# Mutating a minibinder against a fungal A/B barrel protein

The target, from a stress-response A/B barrel domain-containing protein of *Gibberella fujikuroi*: MSITHTVLFQFKDSVDQKDVTKTCDDFLQLKDLCIHPTSKKPYITSLQGGKDNSPEGMQNGITHGFVATFESAEDRDYYVKTDPAHQAFIAQVGGLVEKAIVVDFTNGVY

The starting design, a 76-residue minibinder: QRAFASADERLDRFIRFARGNAKALVFGLHKYAELLGVSAEETIEHLRRQGLPEAAEAYRDLVENGPDFDERKYFQ

Predicted starting complex, target first:
Amino acid sequence: MSITHTVLFQFKDSVDQKDVTKTCDDFLQLKDLCIHPTSKKPYITSLQGGKDNSPEGMQNGITHGFVATFESAEDRDYYVKTDPAHQAFIAQVGGLVEKAIVVDFTNGVY
Amino acid sequence: QRAFASADERLDRFIRFARGNAKALVFGLHKYAELLGVSAEETIEHLRRQGLPEAAEAYRDLVENGPDFDERKYFQ
């Protein structure tokens, strides 16, 4: 079953806009860089994200959101636990965010 | 889509992607090169061509020494 992987960042106020922009571009690059060890092909089916622009005022400090989709929980688990491009991204982003919120779901499953 | 990207092209993209953190680059690239089936010598050449001779030296040491690799020589 398809998995939707949602990542919300609050970048620290001290982080320069250049570094925020680069980090967001790096995150989006994971769609191309993440390859599956069996197929040797990209396995993230979609990946998009950007700066919050909601007018509702309910961000709770979150500044940016990213949404990825996977064909299966197995692919999502490989991404989270093993993928070397994802691991390198996490190592670079760790000092830049005040908080991160991650929510994963299958559409229509409550 | 870039589904046609060669192993060399993907390796170069990974290096550019991770070069801001030397430790993440070297450890990540070791796994990524193995995933792509790229030899250690080819990977070292890619690092040197991108102006990263210190990362190339650390990479060689990591590959040659495996569990005995002392990252403090390179990354503190």
């Amino acid at each position: 079953m398809s998995i939707t992987h949602t990542v919300l960042f609050q970048f620290k106020d001290s982080v320069d806009q250049k570094d925020v922009t680069k980090t967001c571009d790096d995150f989006l690059q994971l769609k191309d860089l993440c390859i599956h060890p069996t197929s040797k092909k990209p396995y993230i089916t979609s990946l998009q994200g950007g700066k919050d622009n909601s007018p509702e005022g309910m961000q709770n400090g979150i500044t940016h959101g990213f949404v990825a989709t996977f064909e299966s929980a197995e692919d999502r688990d490989y991404y989270v636990k093993t993928d070397p491009a994802h691991q390198a991204f996490i190592a670079q982003v760790g000092g830049l965010v005040e908080k991160a919120i991650v929510v994963d779901f299958t559409n229509g499953v409550y | 889509q870039r589904a046609f990207a060669s192993a060399d092209e993907r390796l170069d993209r990974f290096i550019r992607f991770a070069r801001g953190n030397a430790k993440a680059l070297v450890f990540g690239l070791h796994k990524y090169a193995e995933l792509l089936g790229v030899s250690a010598e080819e990977t070292i050449e890619h690092l040197r061509r991108q102006g990263l001779p210190e990362a190339a030296e650390a990479y060689r040491d990591l590959v040659e020494n495996g569990p005995d690799f002392d990252e403090r020589k390179y990354f503190q």

The site on the target includes a helical stretch from D26 to L33, a loop bearing I35, P37, K40 and P42, and further helical residues from Y78 to Q92. The binder faces it with helices 1 and 2. All structures and binding outcomes here are model predictions, not experimental findings.

Each round makes one mutation in the best design so far, called the working design.

## Round 1: L35→R

Is there any predicted binding benefit from L35→R, in the binder's helix 2?

Result: None. It is a large liability. The leucine lies against the target's I35, P37 and P84, and its backbone hydrogen-bonds to target K40. Arginine keeps only P37. A charged side chain probably suits this nonpolar patch poorly.

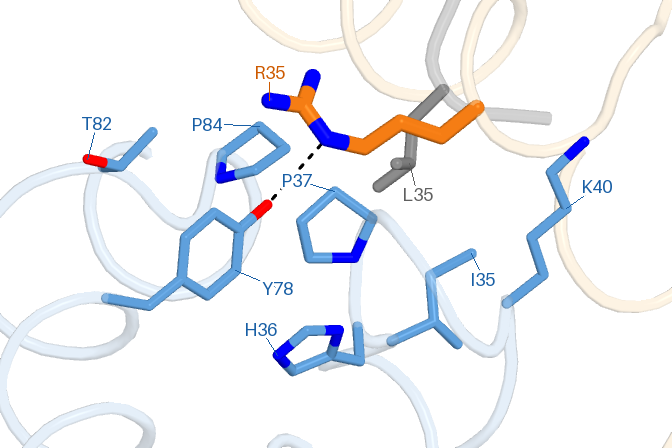
L35→R near target I35, P37, K40 and P84, with the old side chain gray, the new one orange and target residues blue. The close-ups each come from a single predicted structure, whose polar contacts are dashed; the discussion ignores those that don't recur across predictions.

## Round 2: N21→D

Is the loop mutation N21→D predicted to bind at least as well as the working design?

Result: Yes, it roughly matches it. The asparagine only grazes target A91 and Q92, and aspartate makes no lasting contact, so there seems little to lose. N21 stays.

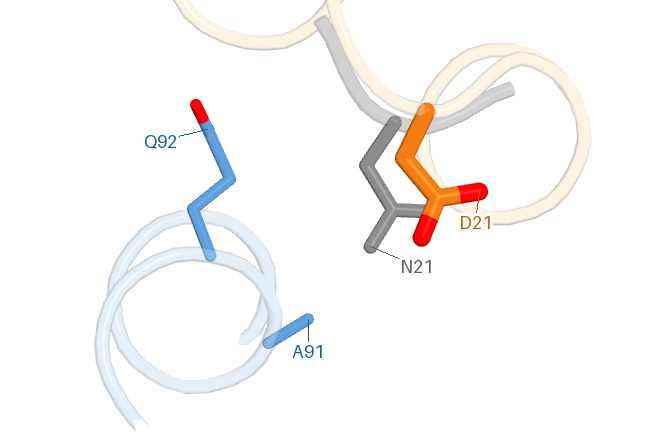
N21→D near target A91 and Q92.

## Round 3: K31→E

Would K31→E, in helix 2, tighten or loosen the modelled grip on the target?

Result: Neither, likely. Glutamate gives up the lysine's hydrogen bond to target Q87 but still rests on target P84. Neither that bond nor the positive charge appears essential. K31 stays.

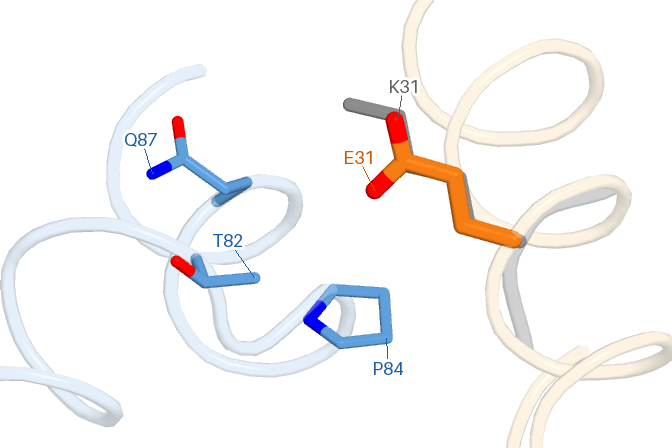
K31→E near target P84 and Q87.

## Round 4: R2→N

Is predicted binding enhanced by R2→N, in a loop at the binder's N-terminus?

Result: No, it is essentially unaltered. Neither residue holds a steady contact with the target, which probably explains the indifference. R2 stays.

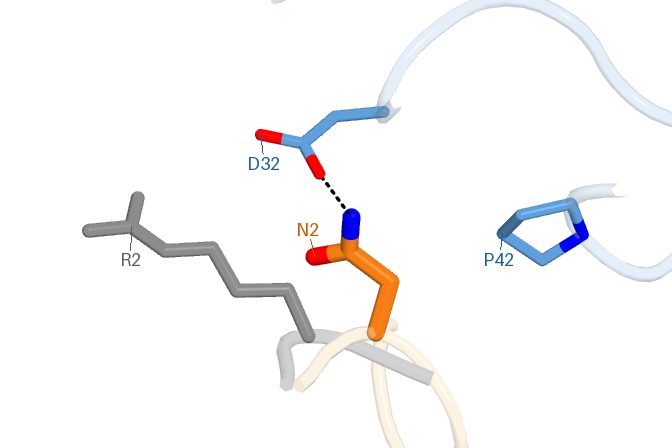
R2→N with target D32 and P42.

## Round 5: L35→K

Does L35→K make the binder less effective in the model?

Result: Yes, far less effective. No reliable bound arrangement emerges, so lysine's contacts cannot be read. As with arginine, placing a charge against the target's I35, P37 and P84 is a plausible cause.

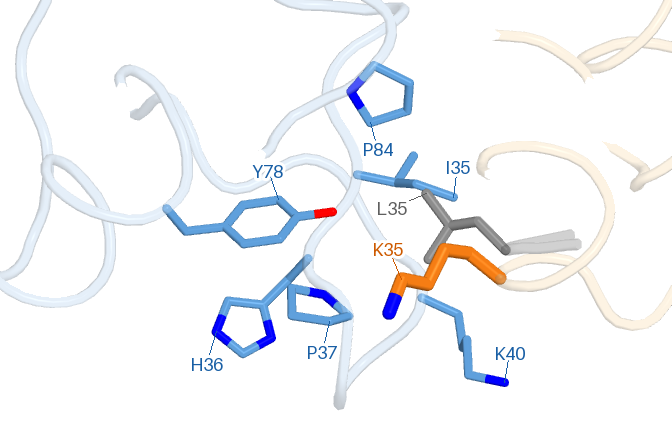
L35→K with target I35, P37, K40 and P84.

## Round 6: L35→I

Does L35→I bring any predicted binding benefit?

Result: Yes, a clear benefit, and this becomes the working design. Isoleucine keeps the target's I35 and P37, though it drops P84 and the backbone bond to K40. Elsewhere, binder A24 meets target A88, and binder Y32 meets target I35. The side chain remains nonpolar but branches closer to the backbone, which may seat the helix better. The contacts alone do not establish why it helps.

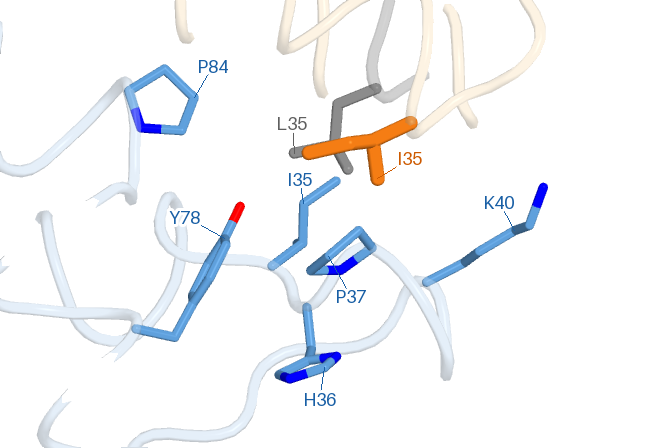
L35→I near target I35, P37 and P84.

## Round 7: A18→G

Does A18→G, in helix 1, at least equal the working design's predicted binding?

Result: No, it falls far short. Alanine only brushes target A88 and Q92, and glycine brushes Q92 alone. Binder A24 also loses target A88 and binder L36 loses target I35, although binder I35 gains target P84. So light a direct contact hardly explains the drop. Glycine's flexibility may unsettle the helix.

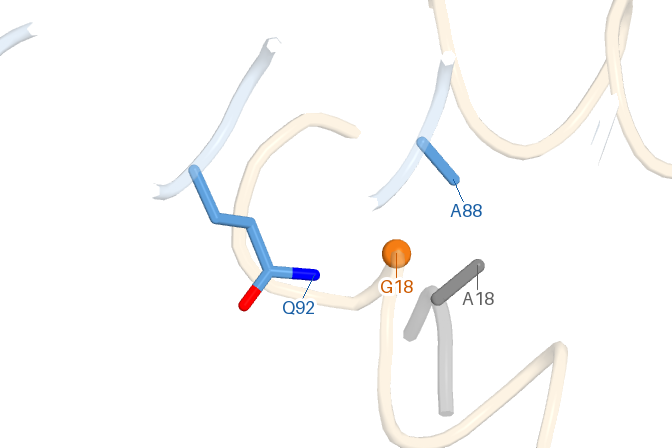
A18→G near target A88 and Q92.

## Round 8: I35→E

Is the binder mutation I35→E expected to tighten or loosen the grip?

Result: Loosen it, greatly. Glutamate keeps target P37 and gains hydrogen bonds to target Y78 and, through its backbone, K40. But it loses the target's I35. Both signs of charge have now fared badly here, suggesting that hydrogen bonds cannot replace the nonpolar fit.

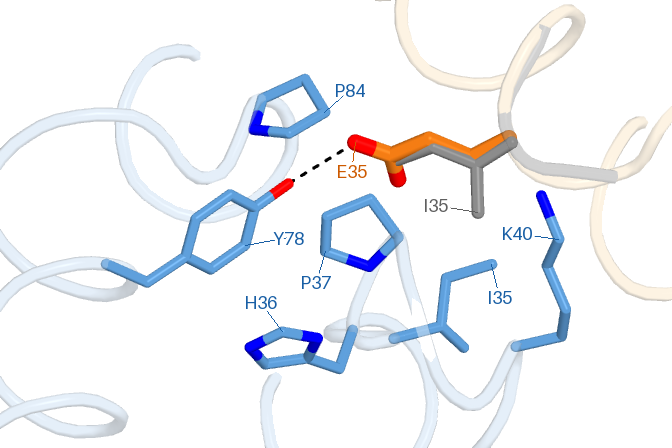
Binder I35→E near target I35, P37, K40 and Y78.

## Round 9: R10→Q

Does R10→Q, in helix 1, enhance computed binding?

Result: No, it is about the same. Arginine forms a salt bridge with target D32, hydrogen-bonds to its backbone and touches target I35 and P42. Glutamine keeps only the backbone bond. Binder R13 also loses its bridge to D32, while binder R2 gains one and may compensate. R10 stays.

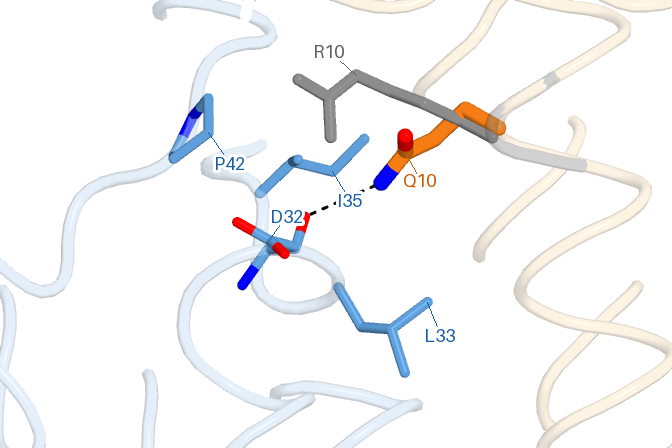
R10→Q near target D32, I35 and P42.

## Round 10: K31→E

Now that the binder carries I35, does K31→E make it less effective in the model?

Result: No, it is about equally effective. Lysine and glutamate both lean on target P84, probably through the nonpolar stems they share, leaving the charged tip unimportant. K31 stays.

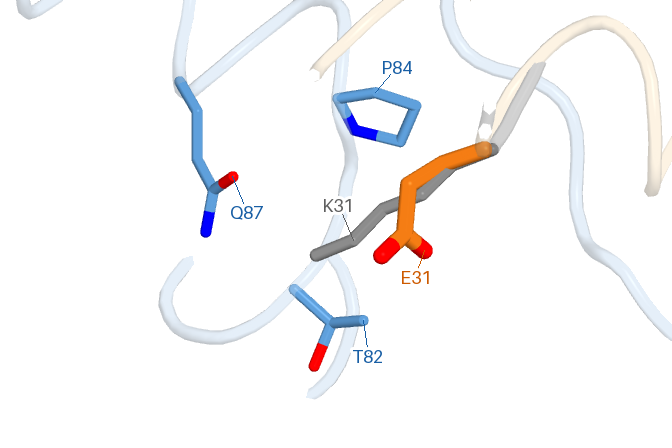
K31→E beside target P84 and Q87.

## Round 11: F14→V

Is any binding benefit predicted from F14→V, in helix 1?

Result: None. It is a severe liability. The phenylalanine ring covers target P84 and A85, while the valine variant has no dependable bound structure. Valine is also nonpolar, but is probably too short to fill the ring's place.

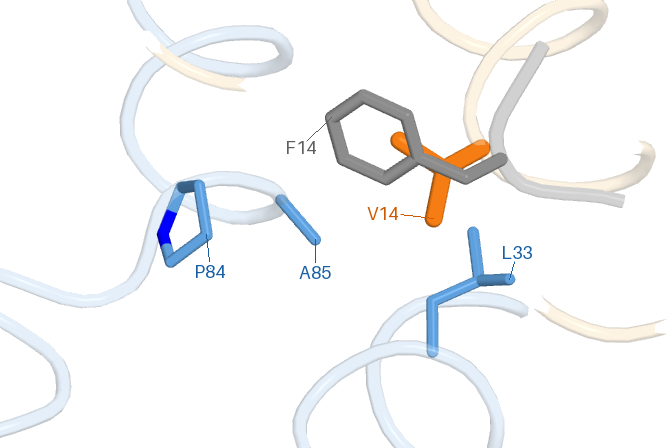
F14→V with target L33, P84 and A85.

## Round 12: G28→Y

Does G28→Y, in helix 2, meet the working design's standard of predicted binding?

Result: Yes, it roughly matches it. Glycine scarcely reaches target P84, whereas tyrosine lies across P84, Q87 and A88. Binder I35 gains target P84, and binder A24 loses target A88. There appears to be room for a ring, but added contact brings no evident gain. The mutation is not kept.

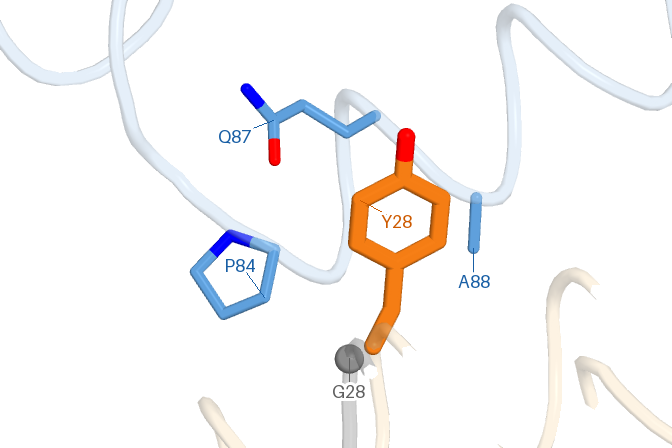
G28→Y near target P84, Q87 and A88.

## Round 13: L36→A

Would L36→A, in helix 2, tighten or loosen the predicted grip?

Result: Loosen it, sharply. Leucine reaches the target's I35, while alanine has no lasting target contact. Binder I35 picks up target P84, but that does not rescue the design. Covering the target's isoleucine probably takes a longer nonpolar side chain.

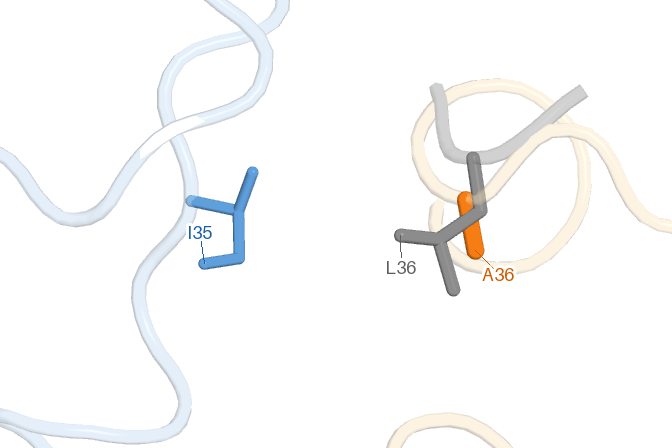
L36→A near target I35.

## Round 14: R10→Y

Is modelled binding enhanced by R10→Y?

Result: No, it is essentially unchanged. Tyrosine gives up target D32 and P42, keeps target I35, and both touches target L33 and hydrogen-bonds to its backbone. Binder Y32 leaves L33 for hydrogen bonds to target D83 and the A85 backbone. Binder F14 loses target P84, and binder F4 gains target D32. These exchanges seem to balance, and R10 stays.

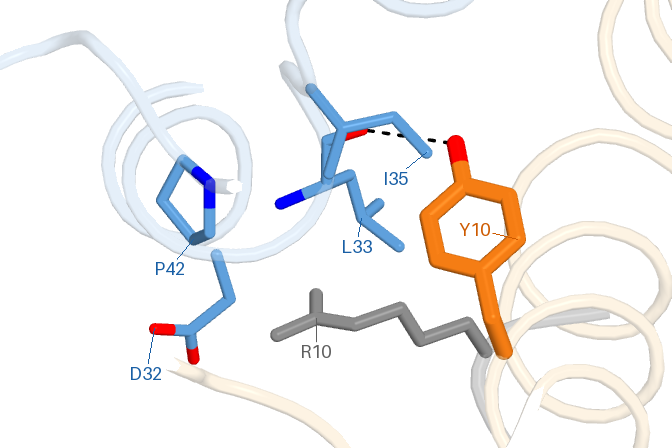
R10→Y near target D32, L33, I35 and P42.

## Round 15: F14→A

Does F14→A leave the binder less effective at binding, as predicted?

Result: Yes, much less effective. Alanine loses target P84 and A85 and just skims L33, while binder Y32 stops packing against that leucine. Binder I35 gains target P84, to no avail. Together with valine, this suggests that position 14 needs bulk.

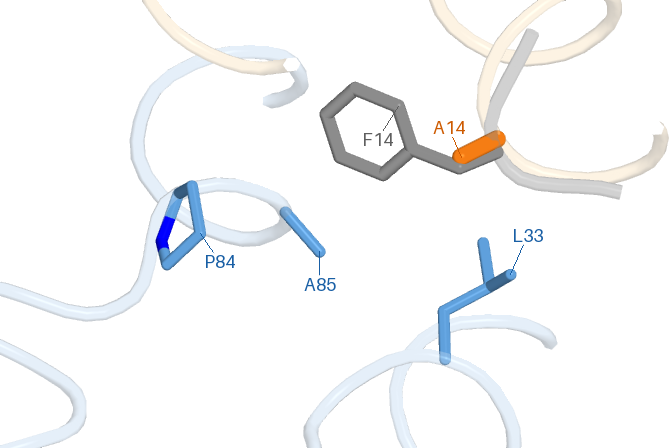
F14→A near target L33, P84 and A85.

## Round 16: G28→N

Does the model show any binding benefit from G28→N?

Result: Yes, a clear one, and this becomes the working design. Asparagine settles against target P84 and A88. Binder R13 gains target L33 and binder I35 gains target P84, while binder F17 and A24 lose target A88. Tyrosine reached P84 and A88 without benefit, so those contacts alone are not the explanation. A modest side chain may simply fit the space better.

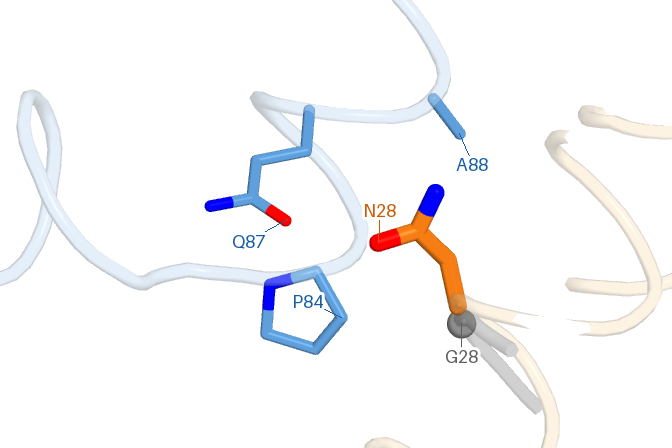
G28→N near target P84, Q87 and A88.

## Round 17: R10→Q

With N28 in place, is R10→Q predicted to do at least as well as the working design?

Result: Yes, it is about level. Arginine now only grazes target D32, I35 and P42, and glutamine hydrogen-bonds to the D32 backbone. Binder F4 gains target P42, while binder R13 loses target L33. Position 10 again looks tolerant, and R10 stays.

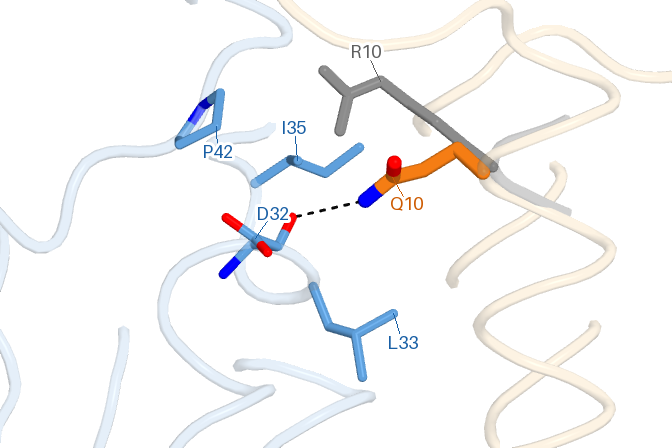
R10→Q beside target D32, L33, I35 and P42.

## Round 18: I35→Y

Would the binder mutation I35→Y tighten or loosen the computed grip?

Result: Loosen it, by a wide margin. In this working design, isoleucine contacts the target's I35, P37 and P84, with a backbone bond to K40. Tyrosine keeps all but I35, and also packs against and hydrogen-bonds to target Y78. Like arginine and glutamate, it abandons the target's I35, and binder R10 moving onto that residue does not make up for it. The patch seems to prefer a compact aliphatic side chain.

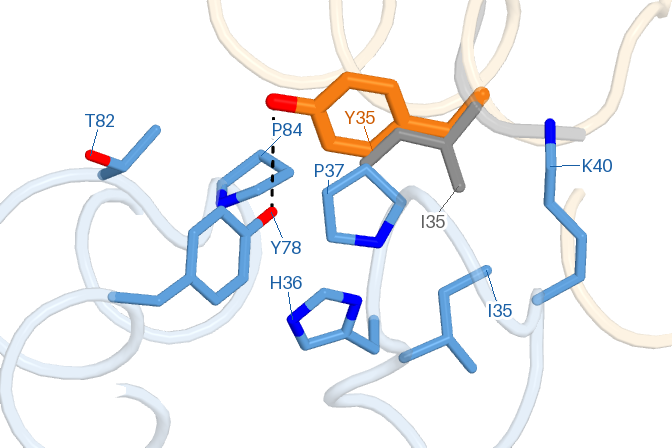
Binder I35→Y near target I35, P37, Y78 and P84.

## What this target wants from a binder

The best design carries L35→I and G28→N. It is predicted to bind far better than the start, with a confidently modelled interface.

Its sequence: QRAFASADERLDRFIRFARGNAKALVFNLHKYAEILGVSAEETIEHLRRQGLPEAAEAYRDLVENGPDFDERKYFQ

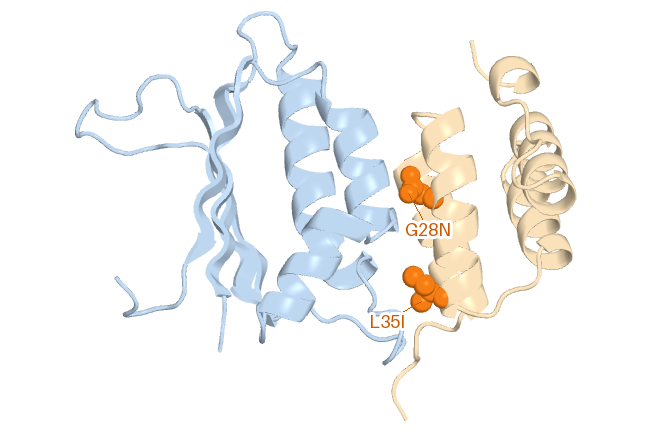
The final complex, with the target pale blue, the binder pale orange and the side chains that differ from the start as orange spheres.

The predictions favor nonpolar cover for the target's I35, P37, P84 and A85. On the binder, that means isoleucine at 35, leucine at 36 and a large side chain such as phenylalanine at 14. At 28, facing target P84 and A88, they prefer asparagine to glycine or tyrosine.

Other binder residues share the modelled interface but were never mutated, so their importance is inferred. F17 spreads over target D26, Q29, L30, L33 and F89, with a backbone hydrogen bond to Q92. Y32 contacts target L33, I35 and P84 and hydrogen-bonds to the L33 backbone. R13 forms a salt bridge with target D32 and touches L33.

Binder positions 2, 10, 21 and 31 tolerate the mutations tried. The predictions argue against charge or tyrosine at 35, smaller side chains at 14 or 36, and glycine at 18.